The starting design is a 93-residue helical minibinder, modelled against an RNA-binding S4 domain-containing protein from Bacillota.

Target: MKEIRIHSETIKLDQLLKFAGIAQTGGQSKLMIKEGLVLLNGETVLERGKKIKKGDIIEIKNMDKFIVV

Starting design: SPRFRRIQRKLNRAIRRLDRLFEKARGEIRRLVLSIIVLLFQLARRLRRSTIRNAERLVDKLDRENRRARTPYKREAREIIREVRRILREARQ

Co-folded model of the target and the binder:
């Protein structure tokens, strides 16, 4: 499983998608979340400001799955 | 490289058409169109084989969903699918 290292205790989901290189812009990141493409630990997350912590597993439907470390 | 810039221009044109389709689309087709847009943006920065394969897989899924659905944009989607497939074939070479 791909790992994405963060340098803080938490990161907001929309920021994480940009940081990980999955979304190229903030607008794209927000849209991906709004449209239900993002799963946090197996459950759809629609909150773009959702705080993600180390150990969380993020899945992008039809694309990537990674663990935050 | 001149080859990469040519592919990049084709990707950008396809993204603009997909953006217009996205505005009309609903449900699974809308999500697939968005996923394809995201992958094409990635390809416009770097032509990775794994990204090409993922884009091809999603285009195939979009094609199946488009054939199955009764939508006002069925022909538009089919034409965009053909265009994206041509670009992805070129990117593989």
């Amino acid at each position: 499983m791909k790992e994405i290292r963060i340098h803080s205790e938490t990161i907001k989901l929309d920021q994480l998608l940009k940081f990980a290189g999955i979304a190229q812009t903030g607008g794209q990141s927000k849209l991906m979340i709004k449209e239900g493409l993002v799963l946090l630990n197996g459950e759809t997350v629609l909150e773009r400001g959702k705080k993600i912590k180390k150990g969380d597993i993020i899945e992008i439907k039809n694309m990537d799955k990674f663990i935050v470390v | 490289s001149p080859r990469f810039r040519r592919i990049q221009r084709k990707l950008n044109r396809a993204i603009r058409r997909l953006d217009r389709l996205f505005e009309k689309a609903r449900g699974e087709i809308r999500r697939l169109v968005l996923s394809i847009i995201v992958l094409l943006f990635q390809l416009a920065r770097r032509l990775r084989r794994s990204t090409i394969r993922n884009a091809e897989r999603l285009v195939d899924k979009l094609d199946r969903e488009n054939r199955r659905a009764r939508t006002p944009y069925k022909r538009e989607a089919r034409e965009i699918i053909r265009e994206v497939r041509r670009i992805l074939r070129e990117a593989r070479q």

Helix 2 of the binder supplies most of the interface. Its R30 forms a salt bridge with target E35, while R31, L34, V38 and L39 cover a largely hydrophobic patch that includes target L31, M32, L37 and M63. Further along, F41 and R45 lie against target Q24, and Q42 hydrogen-bonds to the backbone of target I22. On the flanks, helix 1 sets F22 against target L31 and E35, and helix 3 brings R57 and L58 to target N62.

All structures and binding changes here come from computer prediction, not from the lab. Each variant mutates the parent, meaning the best design so far.

## Variant 1: T51I

Q: Is T51I bad news for predicted binding?

A: Yes, predicted binding suffers. Neither threonine nor isoleucine at this helix 3 position keeps contact with the target, so the contacts do not explain the loss. The parent stays.

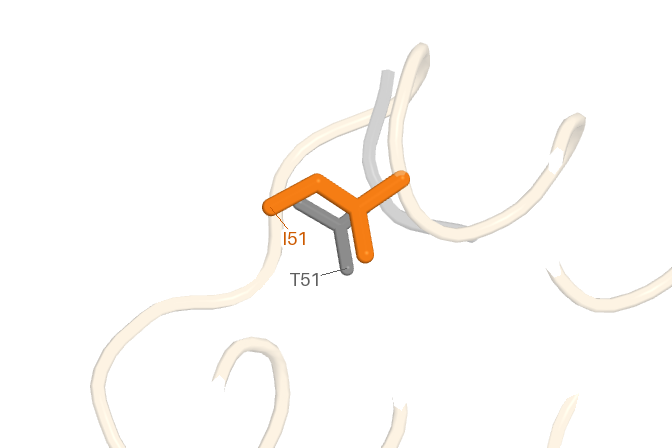
T51I, with no target residue near enough to draw; close-ups show the old side chain in gray, the new in orange and target residues in blue. These views use one predicted model apiece and draw its polar contacts as dashes; the text follows the consensus of the predictions, so the two can differ.

## Variant 2: R30K/L34F

Q: I can only afford variants predicted to improve binding. Does R30K/L34F qualify?

A: It doesn't; predicted binding falls sharply, and the binder can no longer be placed reliably. In the parent, R30 pairs with target E35 and L34 nestles among target L31, M32, E35 and L37. Lysine may pair less well, or phenylalanine may be too bulky, but this variant cannot separate the two.

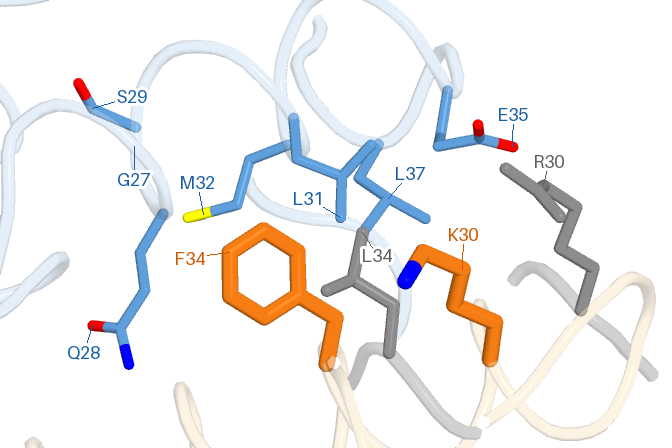
R30K/L34F beside target L31, M32, E35 and L37.

## Variant 3: R45N

Q: Up, down or flat: what does R45N do to modelled binding?

A: Flat. The shorter asparagine only grazes target Q24, where arginine lay against it. Binder F41 gains contact with target Q28, while R30 loses its close fit against target E35. A long side chain at 45 seems dispensable here, but the parent stays.

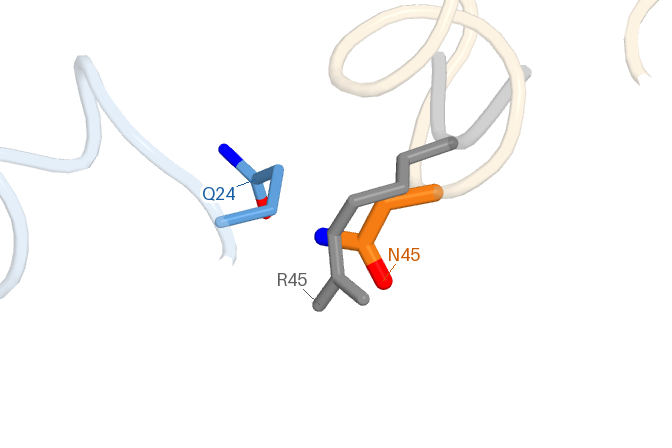
R45N beside target Q24.

## Variant 4: R30G

Q: Is R30G predicted to be affinity-enhancing, affinity-reducing or neutral?

A: Strongly affinity-reducing in the model, with no trustworthy bound arrangement. Glycine removes the side chain that rests on target E35 and pairs with its charge, and it may also loosen helix 2. This lone mutation suggests that R30 is an anchor.

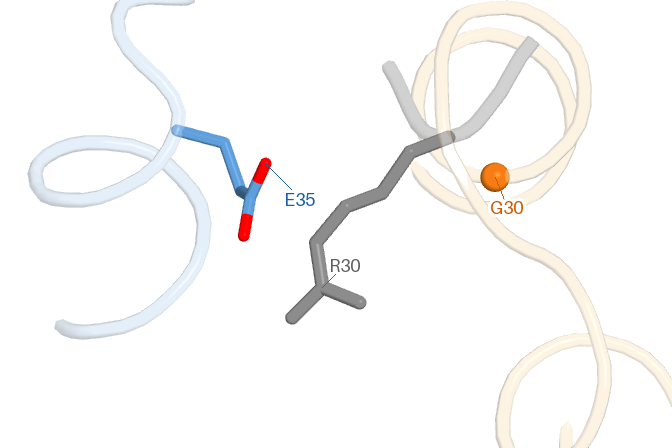
R30G beside target E35.

## Variant 5: F41H/V59A

Q: Does F41H/V59A have better predicted affinity than the parent?

A: Yes, better predicted affinity, and it becomes the parent. Where F41 leaned on target Q24, histidine lightly touches both Q24 and Q28. A polar ring plausibly suits these glutamines. Position 59 in helix 3 has no lasting target contact either way, but an indirect contribution cannot be excluded.

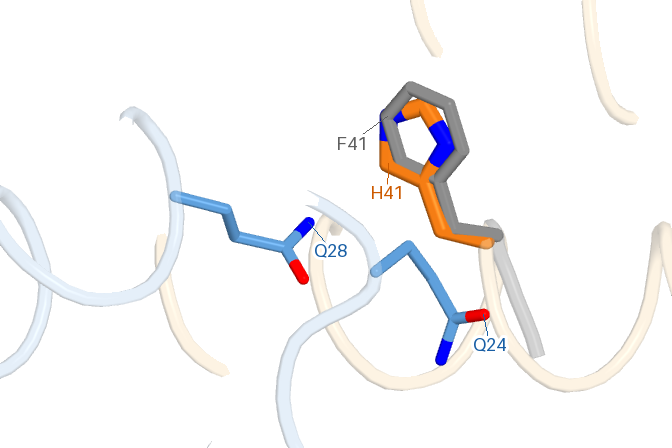
F41H beside target Q24 and Q28.

## Variant 6: E28R/R30K

Q: Does E28R/R30K spell trouble for modelled binding?

A: Yes, modelled binding suffers badly. Binder K30 still lies against target E35, but the salt bridge is gone, and binder position 28 loses its faint contact with target N62. Positive charge alone may not replace arginine's reach and forked tip, though E28R could share the blame.

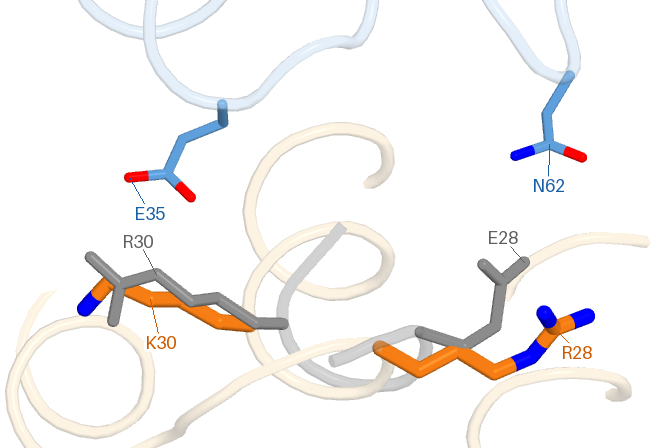
E28R/R30K beside target E35 and N62.

## Variant 7: A44L/L58A

Q: Does A44L/L58A make the cut if I keep only predicted improvements?

A: It does; predicted binding goes up, making this the new parent. Position 44 in helix 2 stays off the target, while trimming L58 leaves only a light touch on target N62. Binder S35 now fits against N62 and hydrogen-bonds to it, R57 loses its bond to that residue's backbone, and R31 gains contact with target E35. Alanine may make room for N62 to settle against helix 2, although neither mutation is tested alone.

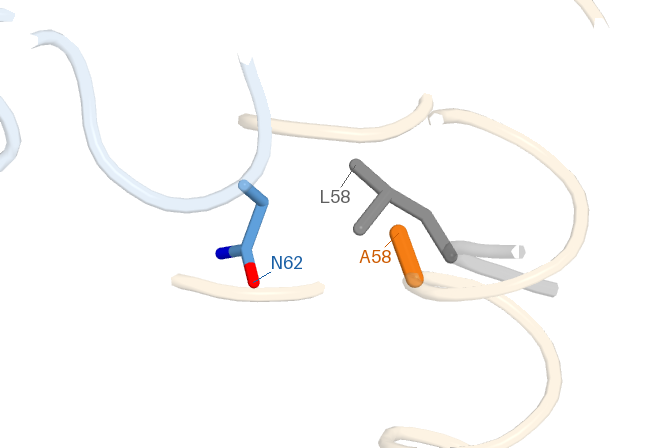
L58A beside target N62.

## Variant 8: V38M/Q42L

Q: Does V38M/Q42L send predicted binding up, down or nowhere?

A: Down, a long way. Methionine at 38 keeps target M32 and M63 but trades Q28 for I22. Leucine at 42 cannot make glutamine's hydrogen bond to the target I22 backbone, and loses steady contact altogether. Crowding, the missing bond or both could be responsible.

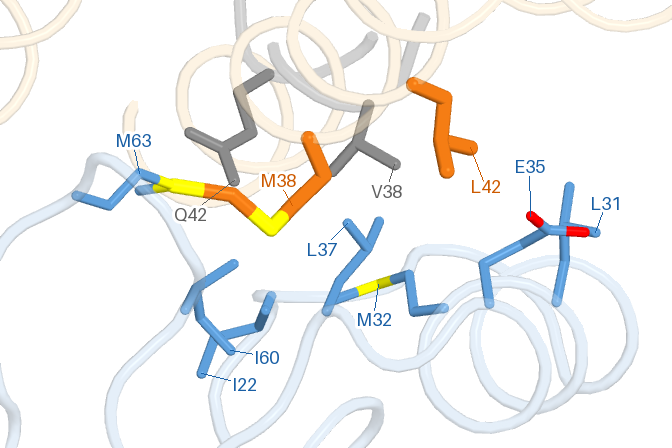
V38M/Q42L beside target I22, M32 and M63.

## Variant 9: S50D

Q: How would you classify the predicted effect of S50D on affinity?

A: Neutral. Serine in helix 3 only brushes target K2. Aspartate forms a salt bridge with it, but also sits near the negative target D64. Attraction and repulsion may cancel, and the mutation is not kept.

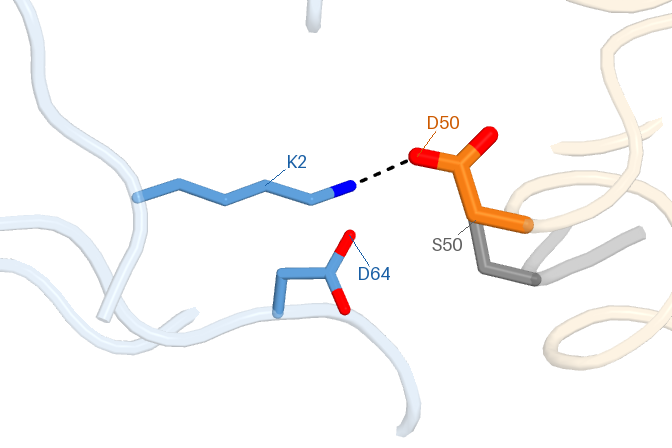
S50D beside target K2 and D64.

## Variant 10: D19E

Q: Does D19E beat the parent on modelled affinity?

A: Yes, modelled affinity is better, and D19E joins the parent. Neither residue at this helix 1 position holds a target contact, and binder R31 loses its fit against target E35, so the contacts do not explain the gain. Glutamate's greater preference for helices might help.

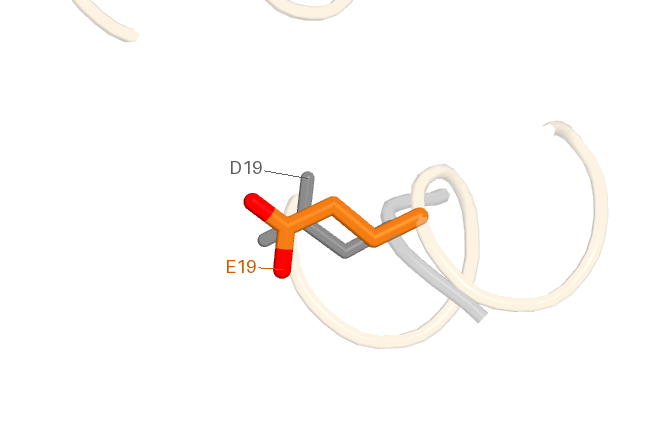
D19E, with no target residue near enough to draw.

## Variant 11: N54R/K61Y

Q: Is N54R/K61Y bad news for computed binding?

A: Yes, computed binding suffers. In helix 3, N54 rests on target M63 and hydrogen-bonds to target D64; arginine keeps the M63 contact and makes a salt bridge with D64. Meanwhile, replacing binder K61 with tyrosine reduces a hydrogen bond with target N62 to a glancing touch. That loss may outweigh the new charge pair.

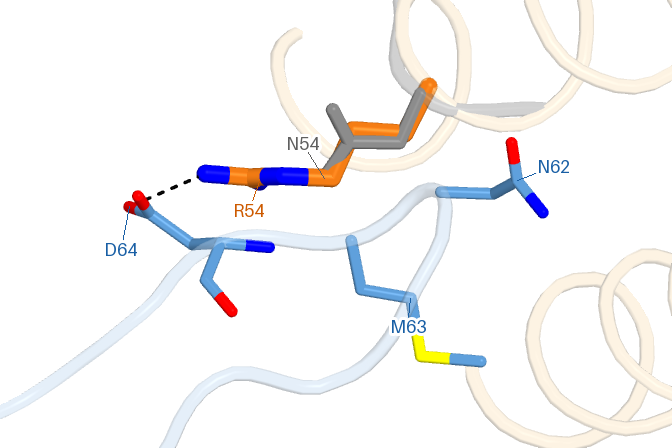
N54R beside target N62, M63 and D64.

## Variant 12: R31Y

Q: With a budget for predicted gains only, does R31Y qualify?

A: It doesn't; predicted binding goes down. Tyrosine keeps the contact with target L37 and removes a positive charge near target K61. Binder S35 gains a hydrogen bond to that lysine's backbone, but R30 loses its close fit against target E35. The rigid ring may disturb its neighbour.

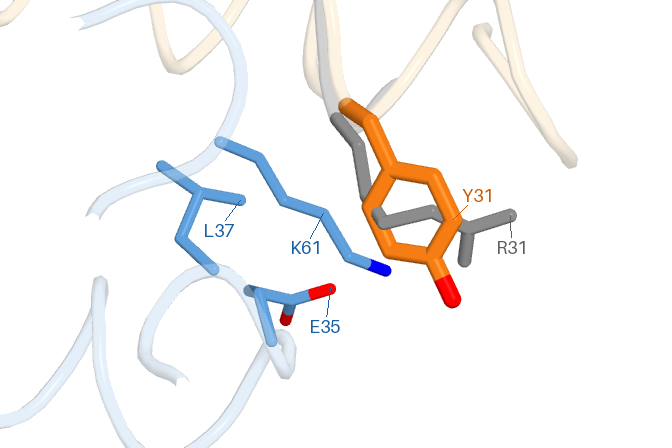
R31Y beside target E35, L37 and K61.

## Variant 13: R31M

Q: Up, down or flat: where does R31M take predicted binding?

A: Flat, so the parent stays. Methionine lies against target L37 and K61 without arginine's like charge. Relieving that repulsion apparently earns little, but a flexible chain seems better tolerated here than tyrosine's ring.

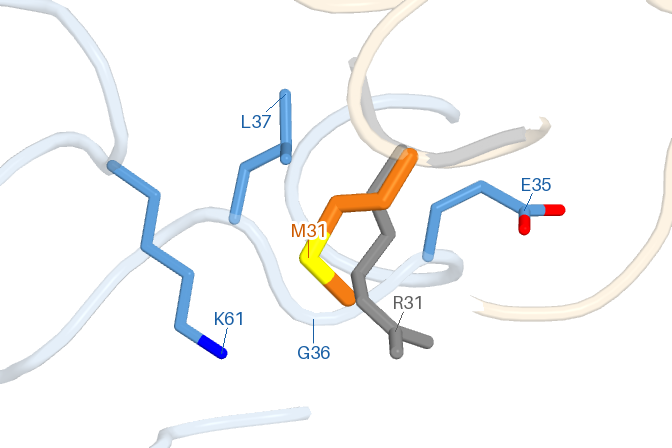
R31M beside target E35, L37 and K61.

## Variant 14: N54K/K74R

Q: In the model, is N54K/K74R affinity-enhancing, affinity-reducing or neutral?

A: Neutral, and it is not kept. Lysine at 54 stays against target M63, hydrogen-bonds to its backbone and forms a salt bridge with target D64. Binder S35 gains a bond to the target K61 backbone, while position 74 in helix 4 remains off the interface. Exposed charge pairs compete with water, which may limit their benefit.

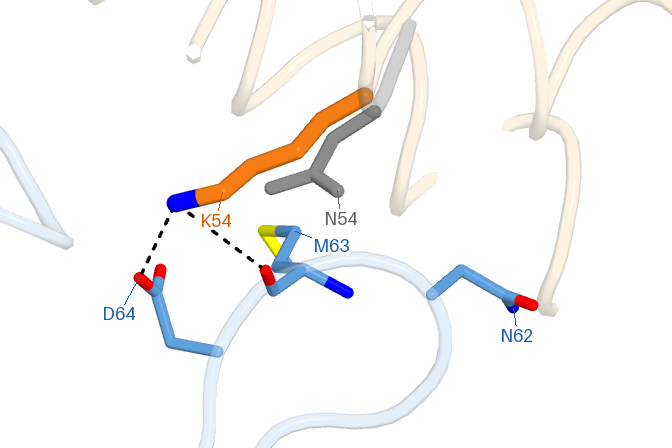
N54K beside target N62, M63 and D64.

## Variant 15: L32M/L39A

Q: Does L32M/L39A improve on the parent's predicted affinity?

A: No, predicted affinity is far poorer. Binder position 32 skims target N62 either way, but alanine at 39 scarcely reaches target M63, which leucine covered. Binder N54 also slips off M63, and binder R45 and K61 lose hydrogen bonds to target Q24 and N62, despite some new contacts elsewhere. Uncovering M63 is a plausible cause, though L39A is not tested alone.

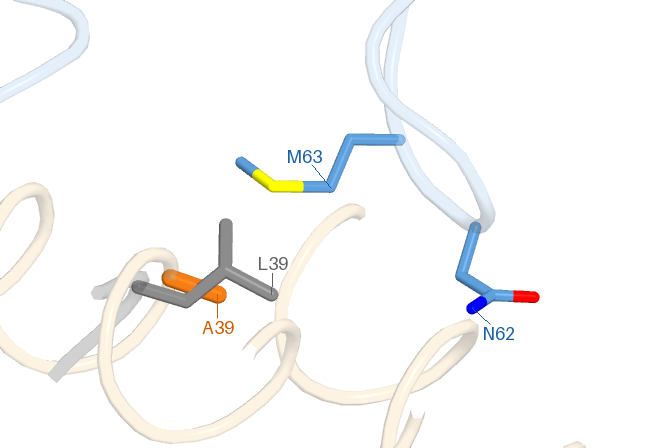
L39A beside target N62 and M63.

## Variant 16: V38Y/N54W

Q: Should I expect V38Y/N54W to hurt binding?

A: Yes, predicted binding suffers heavily. Like methionine earlier, tyrosine at 38 trades target Q28 for I22. Tryptophan at 54 keeps target M63 and the bond to D64, and adds contact with N62. However, binder Q42 loses its bond to the target I22 backbone, S35 loses its fit against target N62, and R48 approaches the like-charged target K2. The large rings may wedge the surfaces apart.

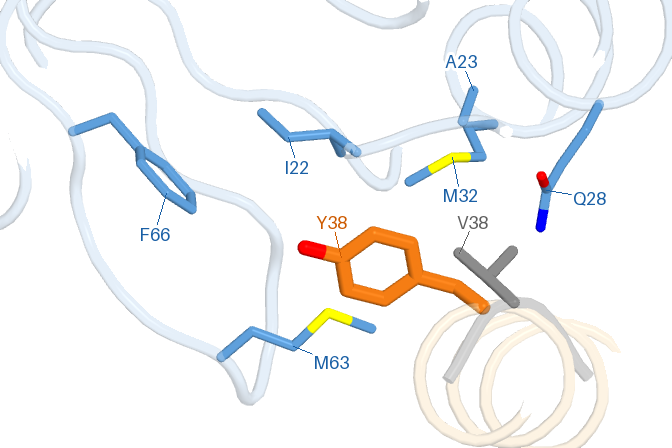
V38Y beside target I22, Q28, M32 and M63.

## Variant 17: R30L/N54S

Q: Is R30L/N54S worth funding as a predicted improvement?

A: It isn't; predicted binding drops steeply, and the model finds no dependable placement. Leucine cannot form a salt bridge with target E35, and serine may be too short to reach target M63 and D64 as asparagine does. Either could matter, though the loss fits every other replacement of R30.

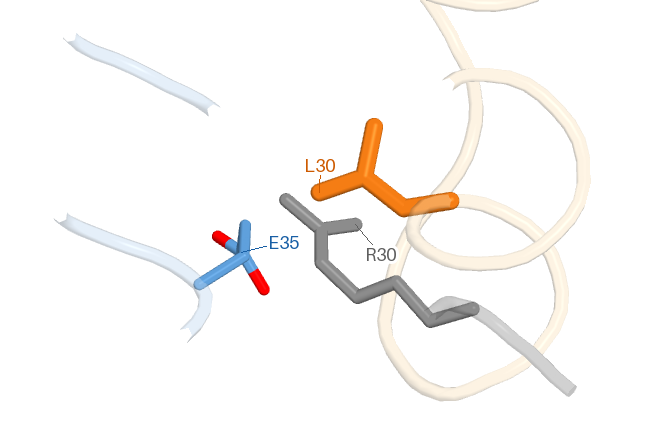
R30L beside target E35.

## Variant 18: A58M

Q: With A58M, is computed binding up, down or flat?

A: Far down. Methionine presses against target N62, which alanine only grazes. Binder S35 loses both its fit against N62 and its hydrogen bond, and N54 comes away from target M63. This reversal of the S35 gains seen with A44L/L58A supports the idea that position 58 needs to leave room.

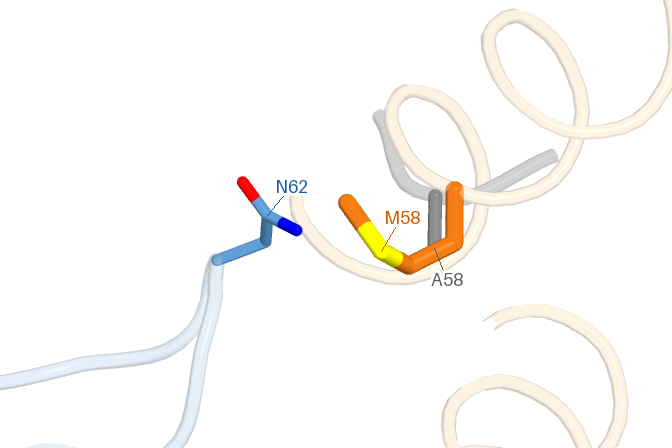
A58M beside target N62.

## The resulting design

The best design carries D19E/F41H/A44L/L58A/V59A. Its predicted binding is far better than the starting design's, and its interface is modelled with confidence.

Final design: SPRFRRIQRKLNRAIRRLERLFEKARGEIRRLVLSIIVLLHQLLRRLRRSTIRNAERAADKLDRENRRARTPYKREAREIIREVRRILREARQ

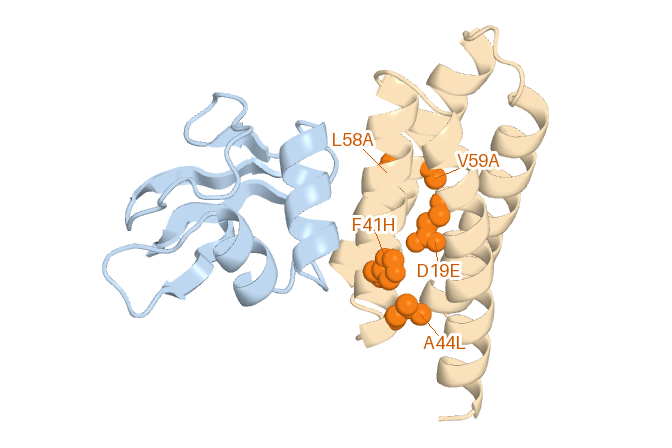
The final complex, with the target in pale blue, the binder in pale orange and side chains that differ from the start as orange spheres.

## What this target wants

The predictions favor arginine at binder position 30, paired with target E35, and a hydrophobic core of F22, L34, V38 and L39 over target L31, M32, L37 and M63. A flexible side chain at binder position 31 suits target L37.

Around that core, they favor polar partners. In the final model, binder H41 and R45 hydrogen-bond to target Q28 and Q24 respectively, although R45 appears replaceable. Binder Q42 bonds to the target I22 backbone, N54 to target D64, and S35 and K61 to target N62, where a small residue at binder position 58 seems to leave them space.

The predictions argue against replacing R30 or enlarging A58. Larger residues at 34 or 38, alanine at 39 and leucine at 42 also look risky, though each appears only in a double mutation. Extra salt bridges from positions 50 and 54 bring no predicted gain in these variants.